# Mutating a helical minibinder against a thioesterase domain

Target, a thioesterase domain-containing protein: MSIVNQMSAETPPLKLCDEPFVDFLGFREEMQHGEIQYFMDFRDSHIGNPMIGTFHGGILASFGEVAAAAYLARQRGDNELPLCSTMTFDYLRPAFIGTLQAVPSIVRAGRRITTVSVQLLLDGKLVCIGRFLFTVSSK

Starting binder, 80 residues: SELEAELRAVLARLKAAMGGDIEKAYKFLQEAYSNLPEEDLESFLEREMDASSYSPETLALMRRAAELLREYFAEQRRRQ

Predicted starting complex, target first:
Amino acid sequence: MSIVNQMSAETPPLKLCDEPFVDFLGFREEMQHGEIQYFMDFRDSHIGNPMIGTFHGGILASFGEVAAAAYLARQRGDNELPLCSTMTFDYLRPAFIGTLQAVPSIVRAGRRITTVSVQLLLDGKLVCIGRFLFTVSSK
Amino acid sequence: SELEAELRAVLARLKAAMGGDIEKAYKFLQEAYSNLPEEDLESFLEREMDASSYSPETLALMRRAAELLREYFAEQRRRQ
């Protein structure tokens, strides 16, 4: 199986990927070893502190939310993003510019509310943790 | 703050010494943050000198930037 086939044929499009804000963030999904990985490539508009070259905190939180939503949608087999009702976000270390990876996991899946946790990694090191509550439809 | 102002001034000079390459300067700051405080400053700078052939003047700016960056983030931690 070619890499092209894995990237294209196995990852159906989400409505999320057509939104201007997703494009602004530089959000991308990548299939690796049968699992979808979540990345954000650096863009100049992401800089929060130009003195030292760190990401704006709002960019980090937004990336976390988008990644959590995309992850949850794919876990549920949905083609639309769930709506986030509540989030908490912890900035643990300075996030210097670079390509970020989001590592989401479901913390609790209730009938109407699902909680997703996301770790943000820069060069494999944890820089942020977020928790996102999504209102979801019953299946 | 006086610390932030001094850091900003030193970083401007360092960026100029690196040929105006802001990404190279940001990369240095990232590496300095990741290796300090676990590594003494002299060992860190010696490794940078061997890898990059920086002039003594540039290394002095790098040393000062690393010292100020250490203080900058120490100050941030005290605020928590």

The site was made mostly of loops. One carried the target's Asn49, Pro50, Met51, Ile52 and Gly53, and another held Pro94, Phe96 and Ile97, with Leu122, Asp123 and Lys125 nearby.

The binder's helix 1 gathered around Met51. Helix 2 spanned the site with Tyr26, Leu29, Gln30 and Tyr33, while helix 4 contributed Tyr72 and Phe73.

Nothing was measured in a lab: every structure and outcome here is a computational prediction. Each variant was made from, and compared with, the best design up to that point, called the working design. Mutations always refer to the binder.

## 1. R8M/Q30Y

R8M/Q30Y was predicted to be severely damaging. Arg8 in helix 1 had rested against the target's Met51, while Gln30 in helix 2 had touched Phe96 and hydrogen-bonded to Asp123. The variant could not be placed reliably on the target, so neither mutation could be singled out.

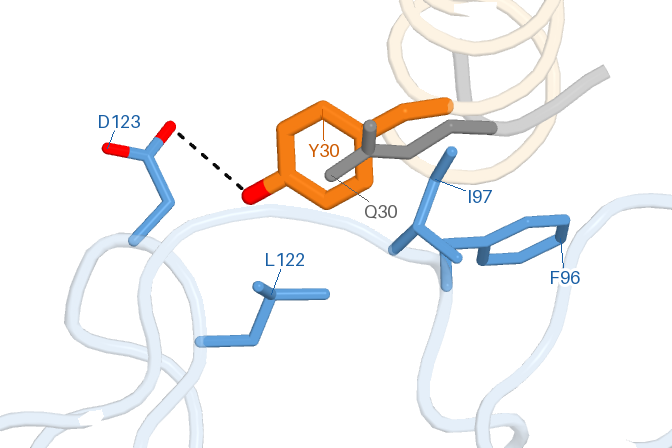
Q30Y near the target's Phe96, Leu122 and Asp123, with the old side chain gray, the new one orange and target residues blue. These views use one predicted model apiece and draw its polar contacts as dashes; a bond that most other predictions lack is treated as absent in the text.

## 2. S34D

S34D was predicted to boost binding and became the working design. Ser34 in helix 2 had only grazed the target's Lys125. Aspartate packed against that lysine and formed a salt bridge with Arg93, suggesting that a negative charge suited this positively charged edge of the site.

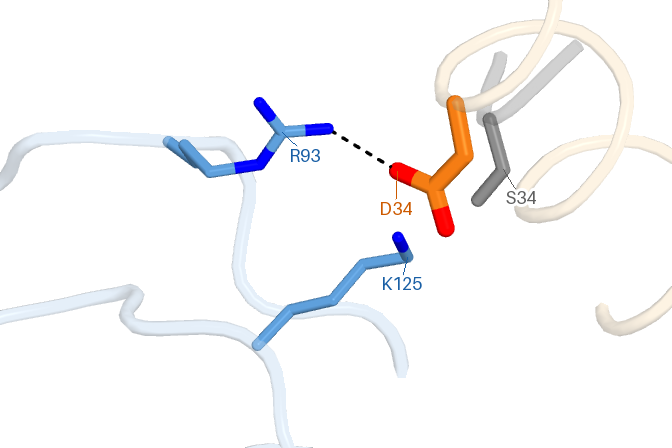
S34D with the target's Arg93 and Lys125.

## 3. R77L

The R77L variant was inferior by the score. Neither arginine nor leucine at this helix 4 position held a steady contact with the target. Elsewhere, the binder's Lys15 regained a hydrogen bond to the Pro50 backbone seen in the starting design, so the contacts did not explain the decline.

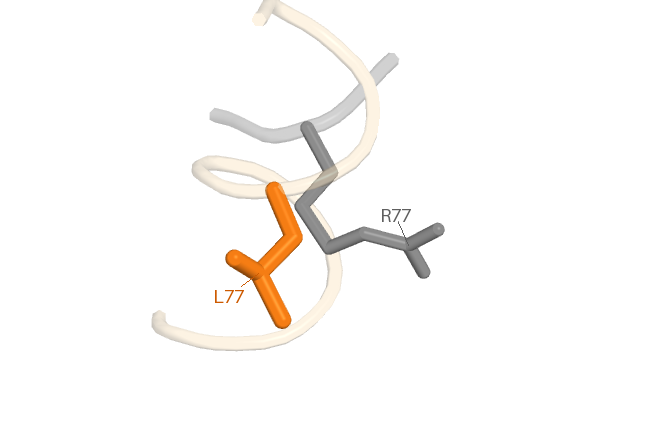
R77L, with the old binder overlaid on the new pose and no target residue close enough to draw.

## 4. Q30Y/R77L

Q30Y/R77L gave a poorer predicted binder. Tyr30 kept glutamine's contact with the target's Phe96 and its hydrogen bond to Asp123, and also packed against Leu122 and Asp123. Leu77 again had no steady partner. Since R77L had lost ground on its own, the tyrosine was not necessarily at fault.

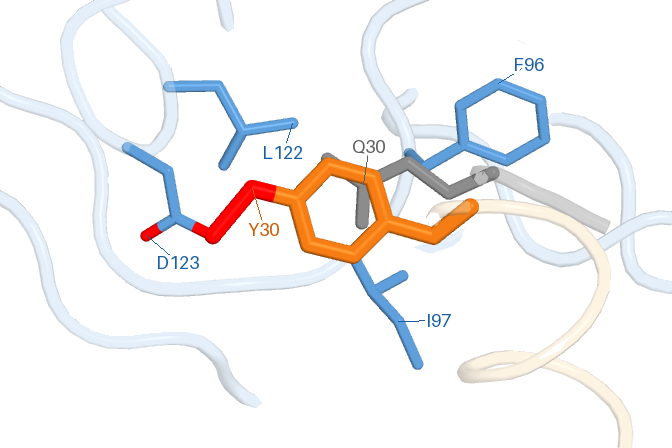
Q30Y among the target's Phe96, Ile97, Leu122 and Asp123.

## 5. R8Y

R8Y was predicted to be tolerated, with no clear gain, and was not kept. Like arginine, tyrosine lay against the target's Met51, but it also reached Ile52 and hydrogen-bonded to Asn49.

The binder's Lys15 gained hydrogen bonds to the target backbone, and Leu69 met Ile52. However, Leu7 and Tyr72 both left Met51, and Tyr72 lost its own hydrogen bond to Asn49. The gains and losses may have cancelled.

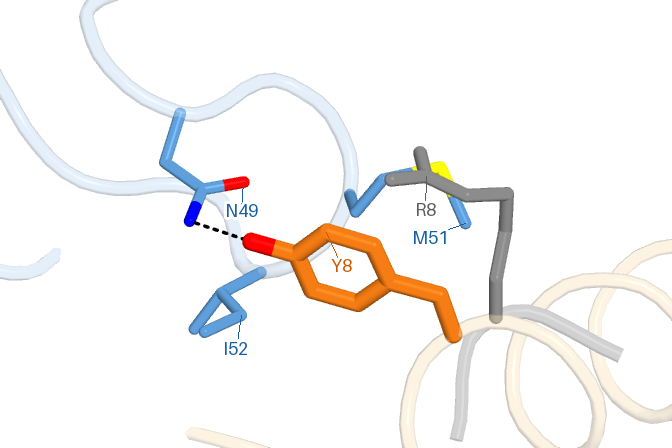
R8Y beside the target's Asn49, Met51 and Ile52.

## 6. Y26M

Y26M was predicted to diminish binding sharply. Tyr26 in helix 2 had hydrogen-bonded to the backbone of the target's Pro50 while packing against Pro50, Ile52, Gly53 and Ile97. Methionine, with neither a ring nor a hydroxyl, sat by Phe96, Leu122 and Asp123 instead.

The binder's Gln30 also lost its bond to Asp123, and Phe73 left Ile52 and Pro94. Such widespread changes suggested that Tyr26 helped position the whole binder.

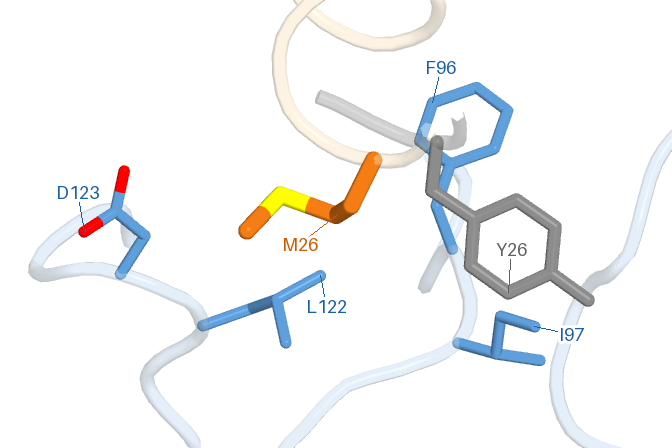
Y26M with the target's Phe96, Ile97, Leu122 and Asp123, the old binder overlaid on the new pose.

## 7. L7F/F73A

L7F/F73A was far inferior by the score and yielded no trustworthy complex. Leu7 in helix 1 had touched the target's Met51, and Phe73 in helix 4 had covered Ile52, Pro94 and Phe96. Crowding at position 7 or a hollow at position 73 could each have been responsible.

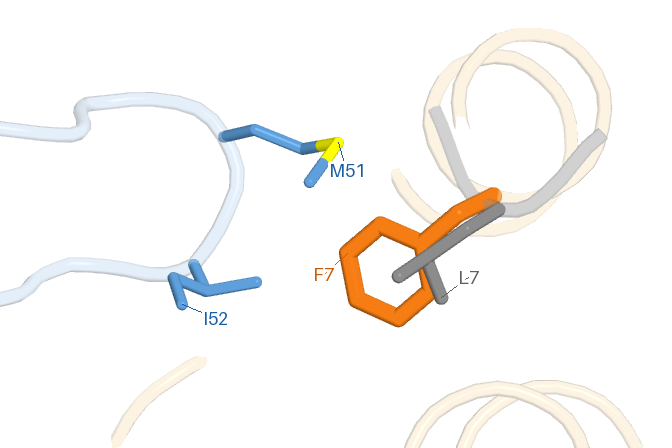
L7F near the target's Met51 and Ile52, with the variant overlaid on the earlier pose.

## 8. E67V/F73L

E67V/F73L was predicted to be advantageous, and both mutations joined S34D in the working design. Position 67 in helix 4 had no steady target contact before or after. Leu73 kept the target's Pro94 but gave up phenylalanine's contacts with Ile52 and Phe96, while the binder's Leu69 settled against Ile52.

A smaller hydrophobic side chain may have let the helix sit more comfortably, although neither mutation was tested alone.

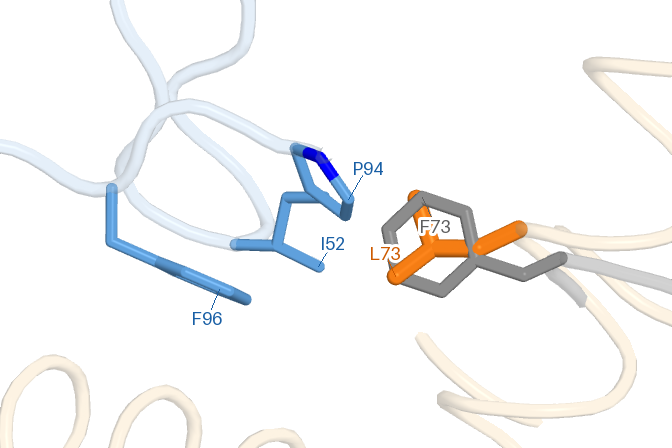
F73L facing the target's Ile52, Pro94 and Phe96.

## 9. E4I/Y26H

With E4I/Y26H, the design became a poorer predicted binder. Glu4 in helix 1 had packed against the target's Met51, which isoleucine merely brushed. His26 hydrogen-bonded to the backbone of Pro50 and Met51 and lay against Met51, Ile52 and Gly53, but lost tyrosine's packing with Pro50 and Ile97.

The smaller polar ring seemed only a partial substitute, though Ile4 may have shared the cost.

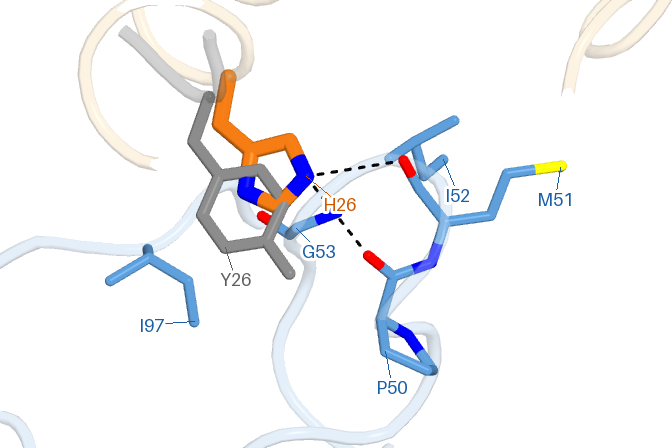
Y26H with the target's Pro50, Met51, Ile52, Gly53 and Ile97.

## 10. L29M

L29M was predicted to diminish binding. Leu29 in helix 2 had nestled against the target's Ile52, whereas the longer, more flexible methionine went to Phe96. Both side chains are hydrophobic, so the difference probably lay in shape and in the lost Ile52 contact.

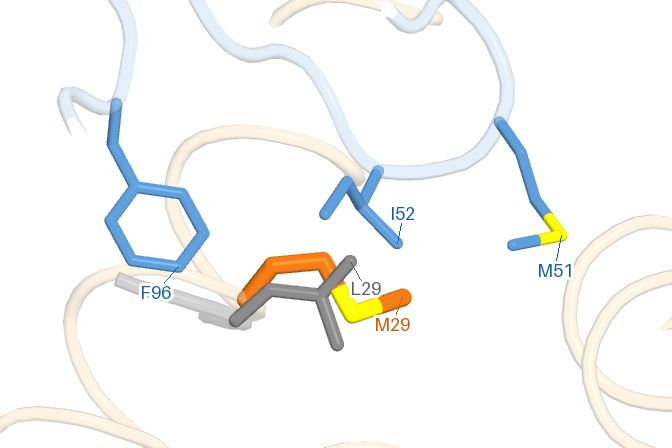
L29M near the target's Met51, Ile52 and Phe96.

## 11. L29V/L69F

The L29V/L69F pair was predicted to be highly damaging, and its placement on the target was uncertain. Both leucines had packed against the target's Ile52, from helices 2 and 4 respectively. Shrinking one while enlarging the other may have spoiled their joint fit around it.

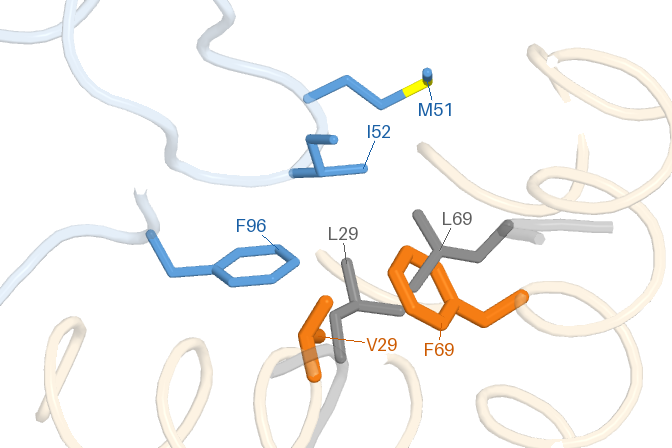
L29V and L69F around the target's Met51, Ile52 and Phe96.

## 12. L7Y/D34W

L7Y/D34W produced a much poorer predicted binder. Tyr7 stayed against the target's Met51 and added a hydrogen bond to its backbone. Trp34 gave up aspartate's salt bridge with Arg93 and only skimmed Phe96 and Lys125.

The binder's Glu23 picked up Phe42 and Ile97, but Leu29 left Ile52, Leu73 left Pro94, and Tyr72 lost its bond to Asn49. Losing the charge plausibly hurt, and either bulky newcomer could have shifted the binder.

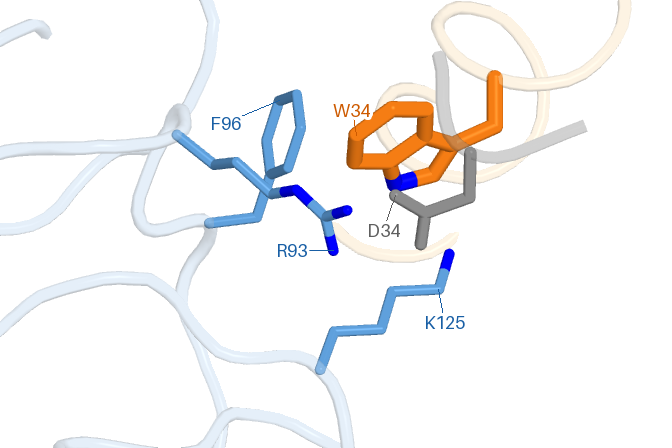
D34W with the target's Arg93, Phe96 and Lys125.

## 13. Y33Q/Y72A

By the score, Y33Q/Y72A was greatly inferior. Tyr33 in helix 2 had lain against the target's Pro94 and Phe96. Tyr72 in helix 4 had packed against Met51 and Ile52 and hydrogen-bonded to Asn49.

No dependable binding mode emerged without them. Removing aromatic cover from both loops was a likely cause, but each tyrosine's share remained unknown.

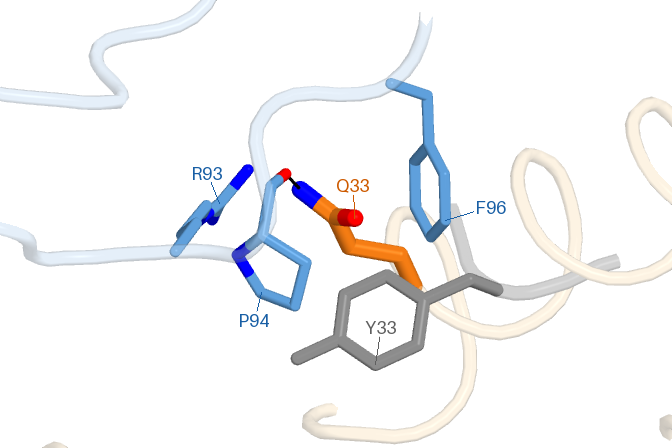
Y33Q beside the target's Arg93, Pro94 and Phe96.

## 14. Y26F/Q30M

Y26F/Q30M was predicted to diminish binding drastically, leaving the binder without a credible position. Phenylalanine lacks the hydroxyl with which Tyr26 could bond to the target's Pro50 backbone, and methionine cannot replace Gln30's hydrogen bond to Asp123. These polar links may have kept helix 2 aligned, although their effects were not separated.

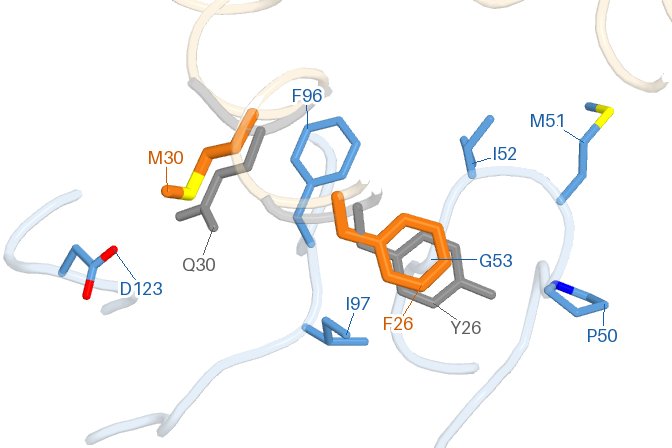
Y26F and Q30M with the target's Pro50 to Gly53, Phe96, Ile97 and Asp123.

## 15. K27R/Q30Y

K27R/Q30Y was about level by the score, so the working design stood. Position 27 in helix 2 remained positively charged and without a steady target contact. Tyr30 again packed against the target's Phe96, Leu122 and Asp123 and kept the hydrogen bond to Asp123, but the broader contact brought no net benefit in this pairing.

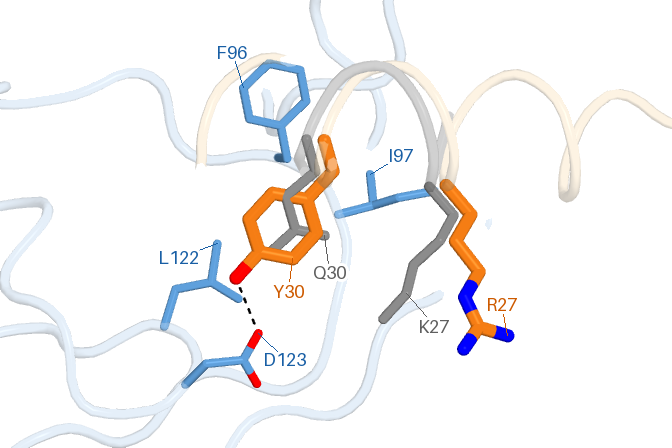
K27R and Q30Y near the target's Phe96, Ile97, Leu122 and Asp123.

## 16. L29I/Q30L

L29I/Q30L was a far poorer predicted binder, with no reliable arrangement of the two proteins. Isoleucine branches closer to the backbone than leucine, which may have disturbed the fit against the target's Ile52. Leucine at position 30, meanwhile, had no polar group to offer Asp123. Either change could have mattered.

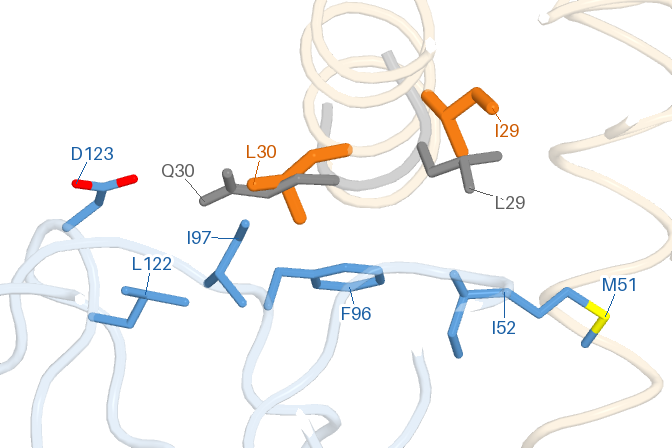
L29I and Q30L near the target's Met51, Ile52, Phe96 and Asp123, with the variant overlaid on the earlier pose.

## 17. A25L/Q30Y

A25L/Q30Y was superior by the score, and both mutations entered the working design. Tyr30 once more spread across the target's Phe96, Leu122 and Asp123, its ring supplying packing while it retained the hydrogen bond to Asp123. Position 25 in helix 2 had no steady target contact as alanine or leucine.

Tyr30 had made the same contacts in variants 4 and 15 without an improvement, so those contacts alone did not explain this one. Leu25 may have helped by supporting the binder's own fold.

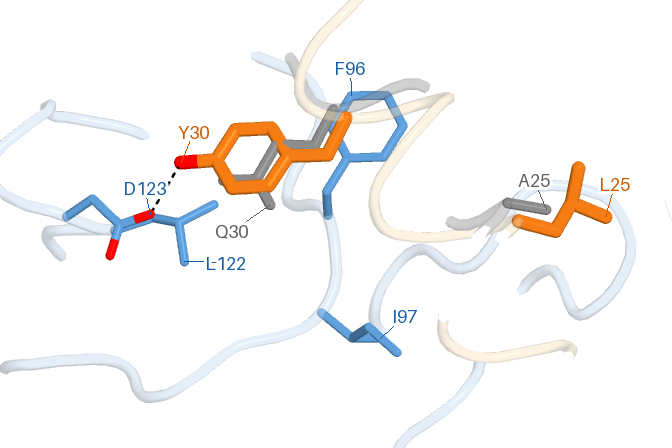
A25L and Q30Y with the target's Phe96, Ile97, Leu122 and Asp123.

## 18. R77W

R77W was predicted to be roughly neutral and was left out. Arg77 by now lightly touched the target's Tyr91 and Leu92, and tryptophan packed against both, as well as Arg93. The binder's Leu69 gained Phe96, but Tyr26 slipped off Ile97 and Asp34 stopped packing against Lys125. New contact at the rim was apparently offset by losses elsewhere.

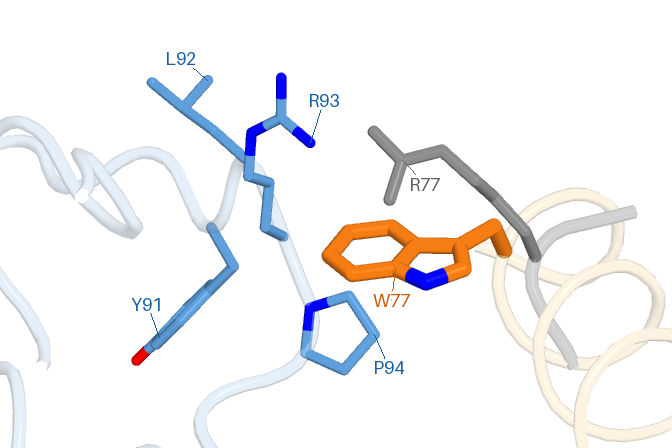
R77W alongside the target's Tyr91, Leu92, Arg93 and Pro94.

## 19. L29F/L73V

L29F/L73V was predicted to be strongly damaging. Phe29 kept the target's Ile52 and added Phe96, while Val73 still touched Pro94, so the contacts offered no clear explanation. A crowded ring at position 29, or valine's weaker preference for helices, may have contributed.

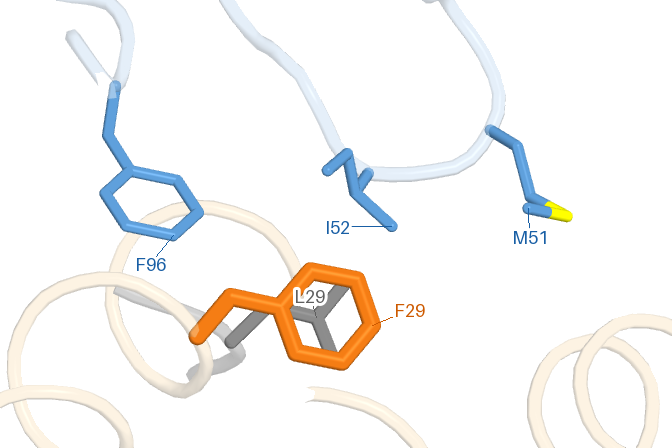
L29F with the target's Met51, Ile52 and Phe96.

## What this target wants from a binder

The best design was variant 17, which carried A25L/Q30Y/S34D/E67V/F73L. It was a far better predicted binder than the starting design, and its interface was modelled with confidence.

Final binder: SELEAELRAVLARLKAAMGGDIEKLYKFLYEAYDNLPEEDLESFLEREMDASSYSPETLALMRRAAVLLREYLAEQRRRQ

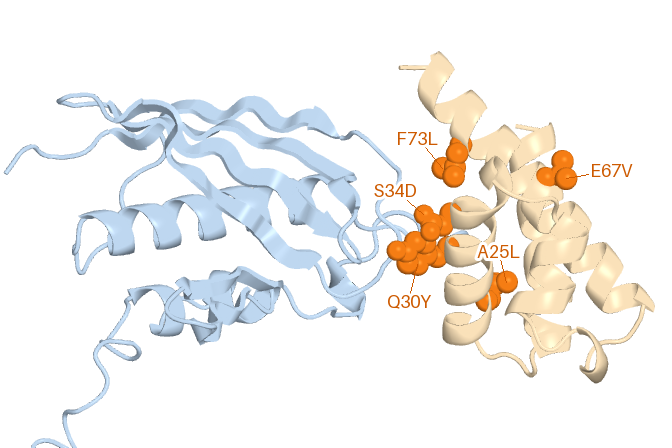
The final complex, with the target pale blue, the binder pale orange and side chains that differ from the start shown as orange spheres.

The predictions favored a close hydrophobic fit around the target's Met51 and Ile52. The binder's Glu4, Leu7, Arg8 and Leu11 surrounded Met51, Leu29 and Leu69 met Ile52, and Tyr72 touched both while hydrogen-bonding to Asn49. On the other loop, Tyr33 covered Pro94 and Phe96, and a medium-sized leucine at position 73 suited Pro94.

They also favored side chains that could both pack and hydrogen-bond: tyrosine at position 26 for the target's Pro50 backbone, and tyrosine or glutamine at position 30 for Asp123. Position 34 did best with a negative charge. Its aspartate paired with Arg93 at first and with Lys125 in the final model, and S34D was the only mutation to improve the prediction on its own.

The predictions argued against replacing Tyr26 or Leu29, putting methionine or leucine at position 30, enlarging Leu7, shrinking position 73 below leucine, or removing Tyr33 and Tyr72 together. Most of that evidence came from paired mutations, with Y26M and L29M the clearest individual cases. At the rim, leucine at position 77 was disfavored, and larger aromatics at positions 8 and 77 bought new contacts without a predicted gain in binding.